# Tuning a nanobody against a GreA/GreB family elongation factor

Target, a GreA/GreB family elongation factor from Nannocystis: MSGSKVQFGAKVKILNVDSKEEQTVQIVGPEEADMKQGRIAVNSPLARALLSHDVGDEVKVMMPAGSRTFRILEISYS

Starting nanobody, numbered sequentially along the chain: QVQLQESGGGLVQTGGSLRLSCKASGRTSDINTMAWSRQAPGKQREFVASINWNKGTTYYSGSVKGRFTVSRDNAKETVYLQMNDLKPEDSAVYYCAAYVKESSGRRLRLAKYWGRGTQVTVSS

Backbone model:
Amino acid sequence: MSGSKVQFGAKVKILNVDSKEEQTVQIVGPEEADMKQGRIAVNSPLARALLSHDVGDEVKVMMPAGSRTFRILEISYS
Amino acid sequence: QVQLQESGGGLVQTGGSLRLSCKASGRTSDINTMAWSRQAPGKQREFVASINWNKGTTYYSGSVKGRFTVSRDNAKETVYLQMNDLKPEDSAVYYCAAYVKESSGRRLRLAKYWGRGTQVTVSS
């Protein structure tokens, strides 16, 4: 209906707006984080940038290699 | 459901210009982004340009940057592609796409809708 936002536990498909690469991440607790499996800690920079945003939103994330902009393509919950 | 109708394609000489239009109709209130892609014979469809519907932010492929300009007229529900300095390698069917916010059960996503395409042919 009106947009459900990114919350803890969500699987979030994101697009890097510059490279056009897509990836899916899942927001989990810090003890369940596993970058190789796409599970990111809820307190990580990427997760914090994604939380509370809607499909179609663009978010900026400050990373060691510089700023990245992602667009949220899909949000799902199991 | 969103329907897309491209127009403005045709035959043009190298160095020439064309302006493509894409009119959106149907449930257009949830459009997030409009985009142009193209497909030449024997090649995969490739991204050309896009524009965020509300913010107006634009993105271009490297092959067209500086020569093509995407723009929109929200009141007419239309997106445009101004193509300047056309080259034979720009010849393709140009497709309009719309990315629309949709929900289904426990999934929220940008659903993609395609137009039928318009042929652009650039002669030597």
């Amino acid at each position: 209906m009106s947009g459900s936002k990114v919350q803890f536990g969500a699987k979030v498909k994101i697009l890097n707006v510059d490279s056009k690469e897509e990836q899916t991440v899942q927001i989990v607790g810090p003890e369940e984080a596993d970058m190789k499996q796409g599970r990111i800690a809820v307190n990580s920079p990427l997760a914090r940038a994604l939380l509370s945003h809607d499909v179609g939103d663009e978010v900026k994330v400050m990373m060691p290699a510089g700023s990245r902009t992602f667009r949220i393509l899909e949000i799902s919950y199991s | 459901q969103v329907q897309l109708q491209e127009s403005g394609g045709g035959l043009v000489q190298t160095g020439g210009s064309l302006r493509l239009s894409c009119k959106a109709s149907g449930r257009t209130s949830d459009i997030n982004t409009m985009a142009w892609s193209r497909q030449a014979p024997g090649k995969q469809r490739e991204f050309v340009a896009s524009i965020n519907w509300n913010k107006g932010t634009t993105y271009y492929s490297g092959s067209v940057k500086g020569r093509f300009t995407v723009s929109r007229d929200n009141a007419k529900e239309t997106v445009y592609l101004q193509m300047n300095d056309l080259k034979p390698e720009d010849s393709a069917v140009y497709y309009c796409a719309a990315y629309v916010k949709e929900s289904s059960g426990r999934r929220l996503r940008l659903a993609k809708y395609w137009g039928r395409g318009t042929q652009v042919t650039v002669s030597s």

Every structure and binding effect here is computed; none is measured.

## CDR3 and CDR2 against the target's strands

Problem: Is L110->M in the binder's CDR3 expected to enhance or reduce affinity?

Solution: It is expected to reduce it sharply. L110 rests on target V55, G56 and L73 and shares a backbone hydrogen bond with L73. The mutant has no reliable pose, so perhaps long, flexible methionine fits this spot poorly. The starting design remains the baseline.

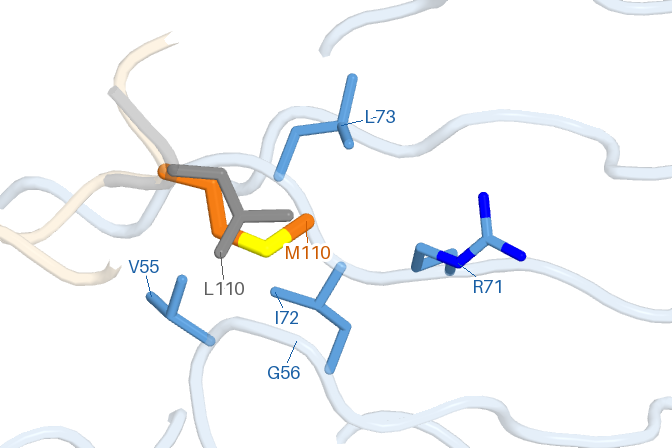
L110->M beside target V55, G56 and L73, with the old side chain gray, the new one orange and target residues blue. Dashes in these pictures mark polar contacts in a single prediction; only those that persist from model to model count as bonds in the text.

Problem: Is there any binding penalty from pairing R107->Y with L110->F in CDR3?

Solution: Yes, a penalty is predicted, and both are dropped. The substitutions remove R107's salt bridge with target E74 and put a bulky ring where L110 meets target V55 and L73. The mutant cannot be placed with confidence, and neither change can be blamed individually.

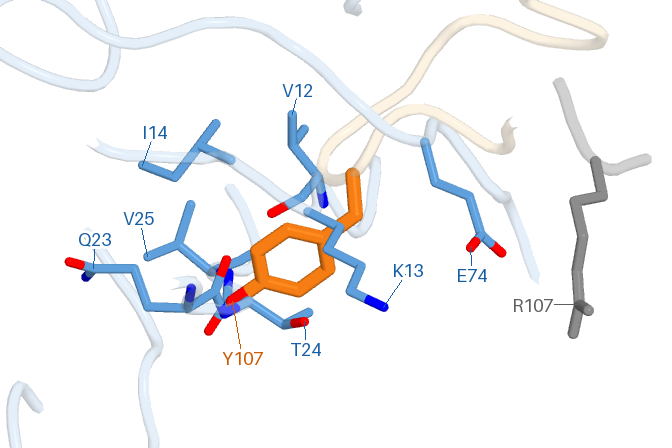
R107->Y, laid onto the baseline pose, with target K13, Q23, T24 and E74.

Problem: Assume Y59->R in CDR2 and L110->I in CDR3 are introduced together. Is binding predicted to drop?

Solution: No, it is predicted to rise, and this mutant becomes the baseline. R59 keeps tyrosine's contact with target V17 and turns a hydrogen bond to target E58 into a salt bridge, despite the like charge of target R71 nearby. I110 retains leucine's contacts.

Elsewhere, binder N32 gains hydrogen bonds to the target's V55 backbone and D57, binder N52 also bonds to D57, and framework F47 leaves target K20. This mutant alone cannot divide the credit.

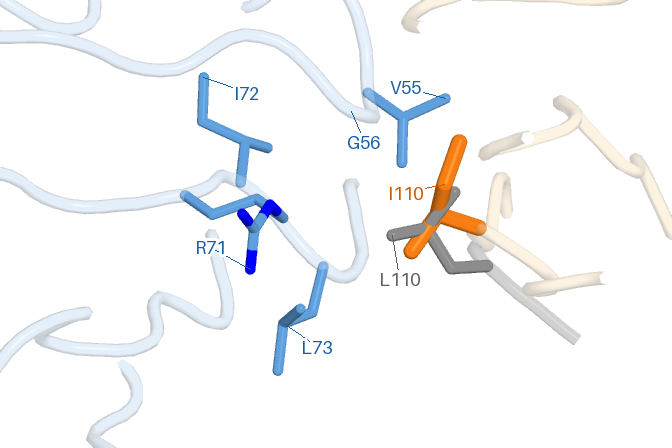
L110->I beside target V55, G56 and L73.

## CDR1 and the CDR3 contacts

Problem: Is the CDR1 mutant N32->T predicted to improve on the baseline?

Solution: No, it is predicted to be a big step backward and is discarded. N32 lies against target G56 while hydrogen bonding to the V55 backbone and D57. Threonine gives no dependable pose, probably because its short hydroxyl side chain cannot replace an amide that serves both partners.

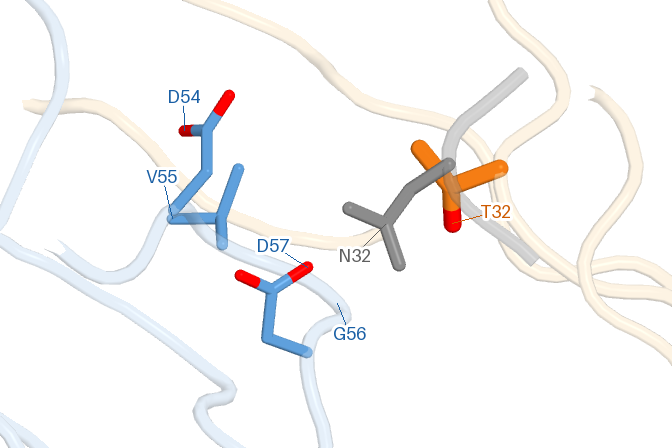
N32->T beside target V55, G56 and D57.

Problem: Could you tell me whether R109->T in CDR3 is likely to hurt the interaction?

Solution: No, it should help, and it joins the baseline. Both residues lean on target E74, and the arginine forms no salt bridge there, so the contacts don't explain the gain. Threonine's preference for extended backbone may suit a stretch whose neighbors pair with a target strand.

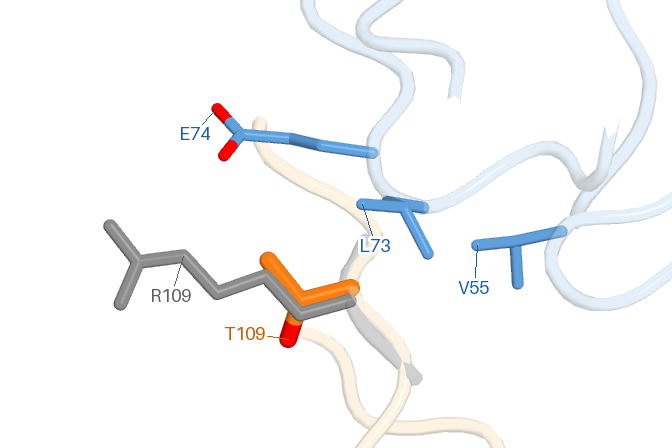
R109->T beside target L73 and E74.

Problem: What is the impact of R107->Y alone on binding strength?

Solution: Predicted binding strength decreases, so R107 stays. Tyrosine still covers target E74 and S76, but the salt bridge with E74 disappears, as does binder L108's packing against target I75. Charge pairing appears to matter here beyond simply covering the surface.

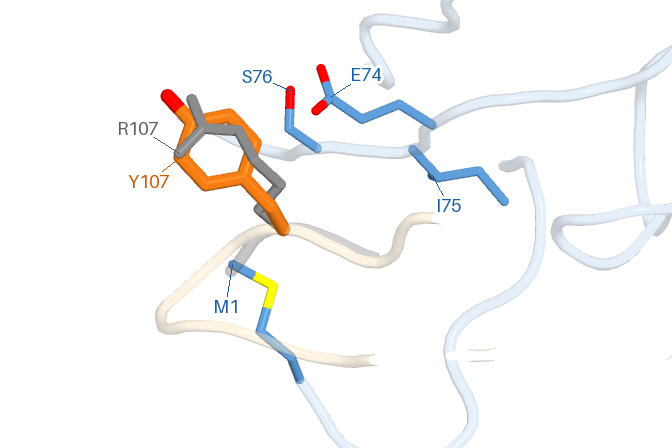
R107->Y beside target E74, I75 and S76.

Problem: Is Y99->E in CDR3 expected to strengthen or weaken binding?

Solution: It is expected to weaken it greatly and is not kept. Y99 packs against target R71, and glutamate forms a salt bridge with that arginine instead. However, binder N32 loses its hold on target V55, G56 and D57. The new charge pair apparently cannot make up for losing the ring and those contacts.

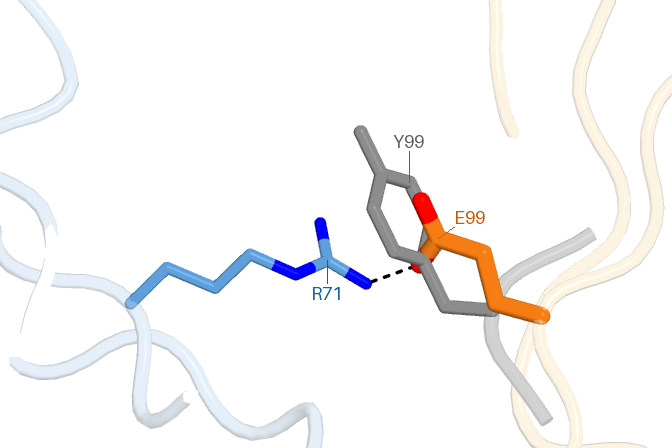
Y99->E beside target R71.

Problem: Does L108->Q in CDR3 carry a binding penalty?

Solution: None is predicted, and no bonus either, so the baseline keeps leucine. Glutamine gives up packing on target I75 but still touches S4 and V55 and preserves the backbone hydrogen bond with I75. The site seems to tolerate a polar side chain.

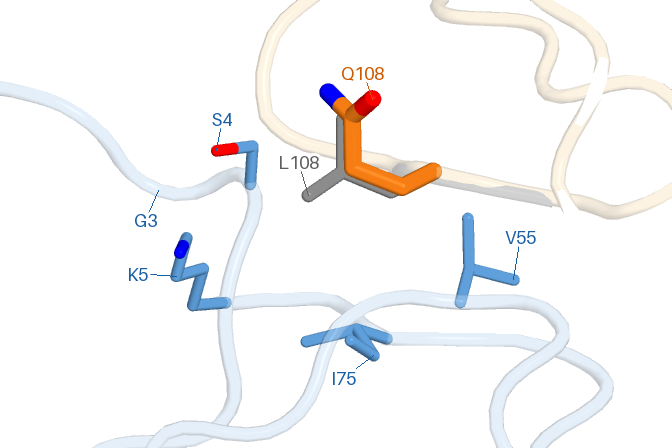
L108->Q beside target S4, V55 and I75.

## CDR1 and CDR2 at target D57 and E58

Problem: Suppose T33->Q is introduced in CDR1. Is binding predicted to fall?

Solution: Yes, it is predicted to fall, and T33 stays. Threonine only grazes target G56 and R71, whereas glutamine reaches target E58. The contacts don't account for the loss, though a longer side chain might intrude where binder R59 meets E58.

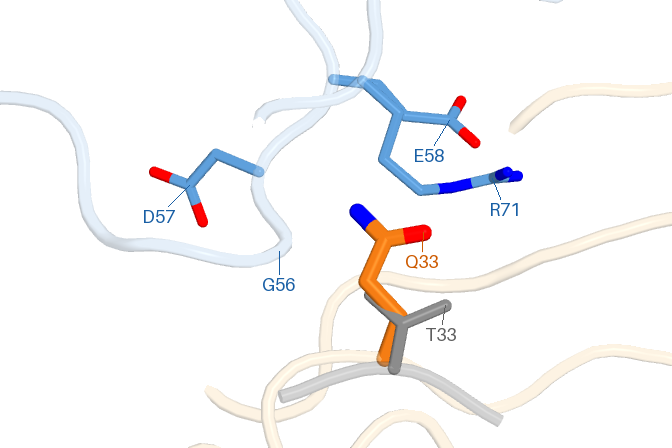
T33->Q beside target G56, E58 and R71.

Problem: Does the CDR2 reversion R59->Y beat the baseline?

Solution: No, its predicted binding is far worse, so R59 stays. Arginine packs on target V17 and E58 and forms a salt bridge with E58, while the tyrosine mutant finds no trustworthy pose. The starting design accommodates tyrosine, but this baseline seems to depend on the charge pair.

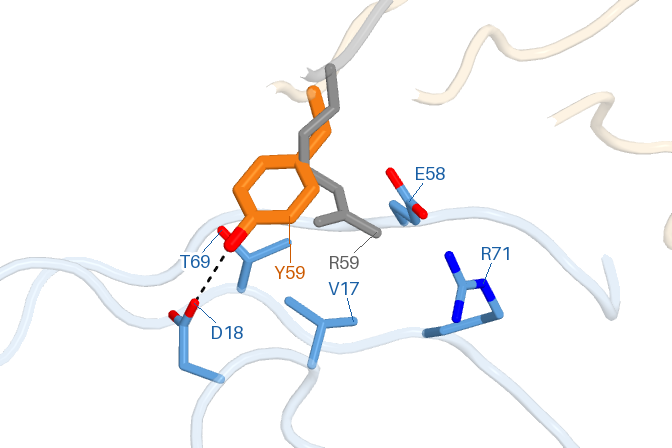
R59->Y beside target V17, E58 and R71.

Problem: Is N52->D in CDR2 likely to harm the interaction?

Solution: Yes, it likely does considerable harm, and it is set aside. N52 hydrogen bonds to target D57, but aspartate makes no lasting target contact. Binder K55 also loses its hydrogen bond to target H53, and binder R59 leaves target V17. Replacing a hydrogen bond donor with a negative charge probably repels D57.

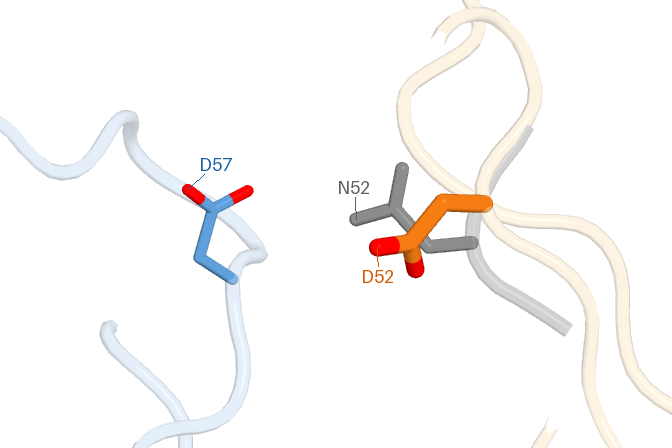
N52->D beside target D57.

## The CDR3 side chains along target L73 to Y77

Problem: How does I110->V affect binding strength?

Solution: Predicted binding strength increases, making this the baseline. Valine, one carbon smaller, lets go of target G56 but keeps V55, L73 and the backbone hydrogen bond with L73. Together with the methionine and phenylalanine mutants, this suggests a tight site that prefers a compact, branched side chain.

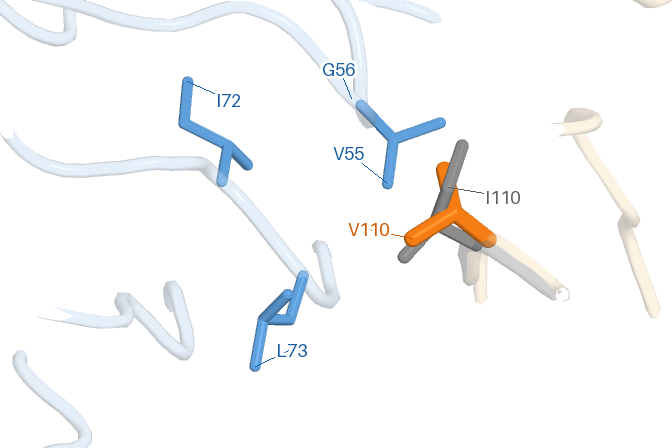
I110->V beside target V55, G56 and L73.

Problem: Is L108->W expected to raise or lower affinity?

Solution: It is expected to raise it, and tryptophan is carried forward. Leucine packs on target S4, V55 and I75. Tryptophan trades I75 packing for G3 and Y77 while keeping S4, V55 and the backbone bond to I75. Since glutamine makes little difference here, the gain plausibly comes from the broad ring's reach.

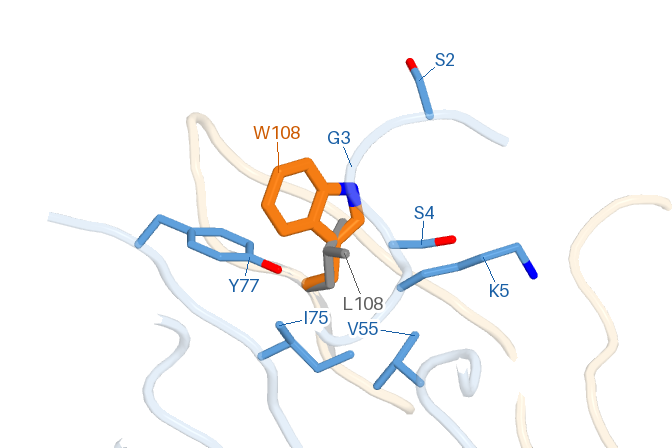
L108->W beside target G3, S4, V55, I75 and Y77.

Problem: Any binding penalty from Y99->P in CDR3?

Solution: Yes, a heavy one is predicted, so Y99 stays. The mutant has no convincing pose. Proline removes the ring that lies against target R71, as glutamate does, and may also distort the backbone at the base of CDR3.

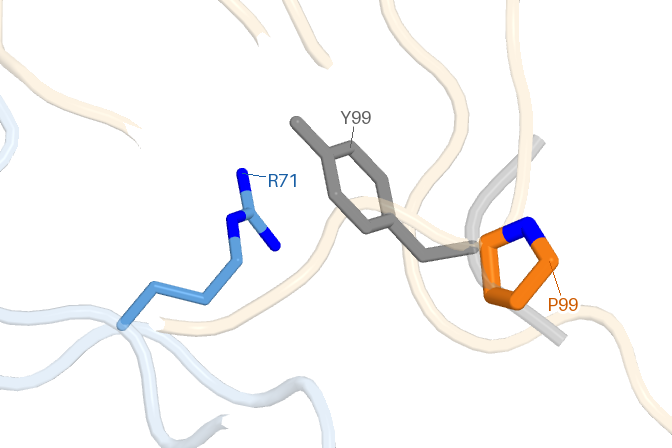
Y99->P, laid onto the baseline pose, with target R71.

Problem: If T109->Y is introduced, is binding predicted to drop?

Solution: Yes, it is predicted to drop, and T109 is retained. Both residues pack on target E74, so the contacts offer no explanation. With threonine outperforming both arginine and tyrosine, a small, strand-friendly residue seems to suit this position.

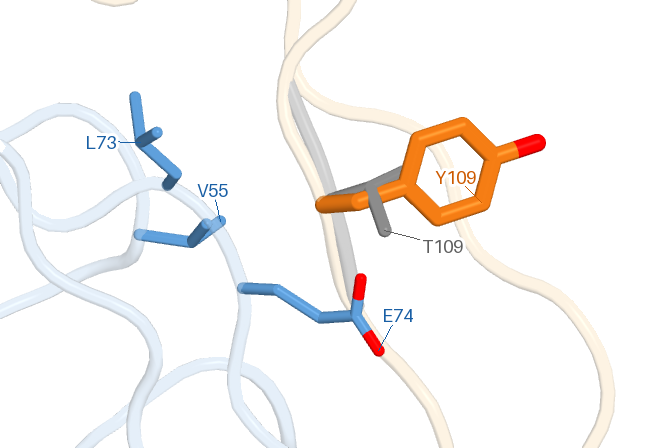
T109->Y beside target L73 and E74.

## Around target G56 to E58 and R71

Problem: Is the CDR2 mutant S50->R an improvement over the baseline?

Solution: No, it is predicted to be on par, so S50 stays. Serine only brushes target E58 and R71, while arginine forms a salt bridge with E58, close to R71's positive charge. Binder R59 stops packing on E58, Y99 leaves target R71, and V110 loses its backbone bond to target L73. Gains and losses appear to cancel.

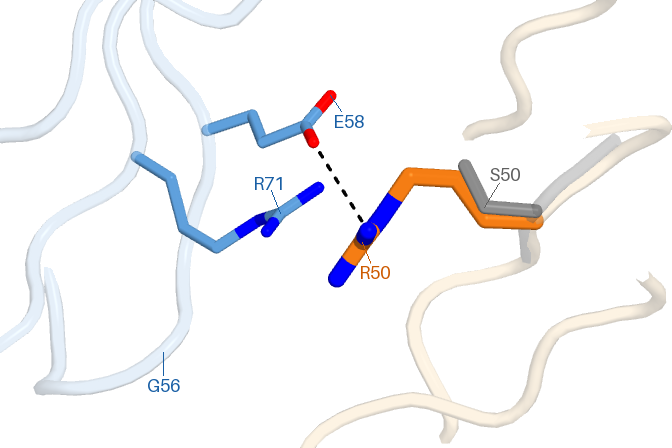
S50->R beside target G56, E58 and R71.

Problem: With V110 and W108 in place, is Y99->E likely to hurt the interaction?

Solution: Yes, it likely hurts badly, and the baseline stands. Tyrosine's packing on target R71 goes, and this time glutamate holds no stable target contact. Binder R59 loses target V17, W108 loses target V55, and V110 loses its backbone bond to target L73. The ring may help seat the wider interface.

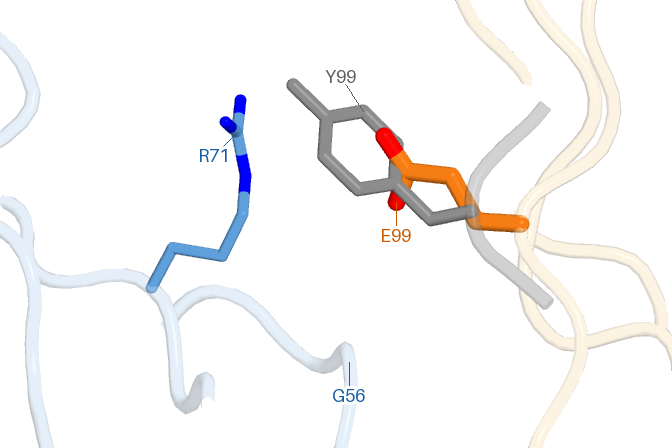
Y99->E beside target G56 and R71.

Problem: What does N32->L in CDR1 do to binding strength?

Solution: Predicted binding strength decreases steeply, so N32 stays. Leucine cannot make asparagine's side-chain hydrogen bonds and merely skims target V55. Binder N52 and K55 lose target D57, and binder R59 loses target V17, although binder K101 gains a hydrogen bond to target S4. As with threonine, the missing amide is the likely cause.

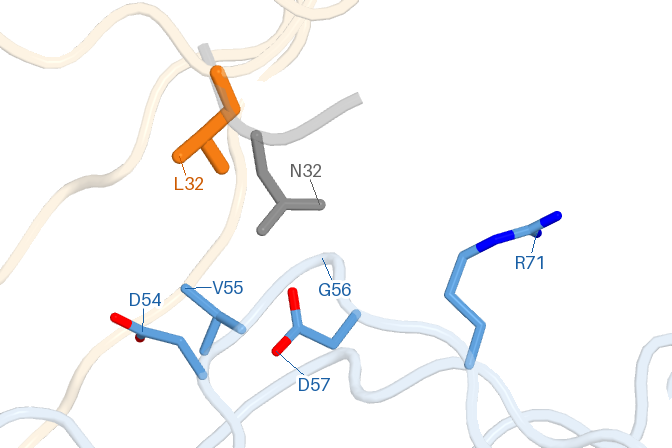
N32->L beside target V55, G56 and D57.

## What this target wants

The best design carries Y59->R, L108->W, R109->T and L110->V. It has a confidently modelled interface and is predicted to bind far better than the start.

Final sequence: QVQLQESGGGLVQTGGSLRLSCKASGRTSDINTMAWSRQAPGKQREFVASINWNKGTTRYSGSVKGRFTVSRDNAKETVYLQMNDLKPEDSAVYYCAAYVKESSGRRWTVAKYWGRGTQVTVSS

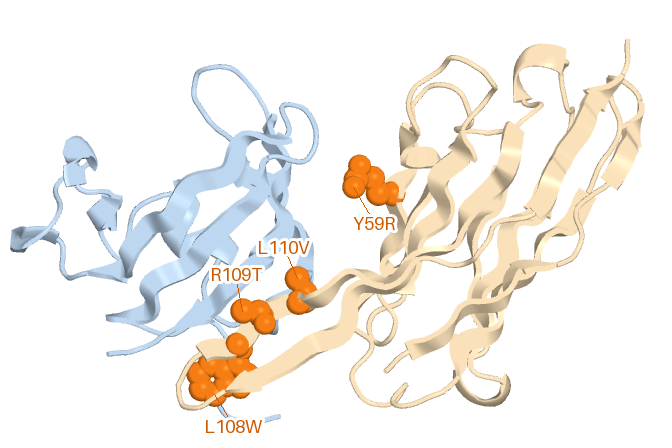
The final complex, with the target pale blue, the binder pale orange and side chains that differ from the start as orange spheres.

The predictions favor a CDR3 that runs along the target's strand, with binder R106, W108 and V110 making backbone hydrogen bonds to target Y77, I75 and L73. Along that stretch, they favor a positive charge at binder position 107 for target E74, a broad aromatic ring at 108, a small threonine at 109 and a compact hydrophobic residue at 110. Binder Y99 is best left against target R71.

At the target's acidic patch, they favor the amides of binder N32 and N52 for D57, and arginine at binder position 59 for E58. Binder K55 and K101 add salt bridges to target D57 and D54, though neither is varied here.

The predictions argue against a negative charge at binder positions 52 or 99, proline at 99, replacing the amide at 32, and larger side chains at 33, 109 or 110. They also give no reward to a new salt bridge that comes at the expense of established contacts.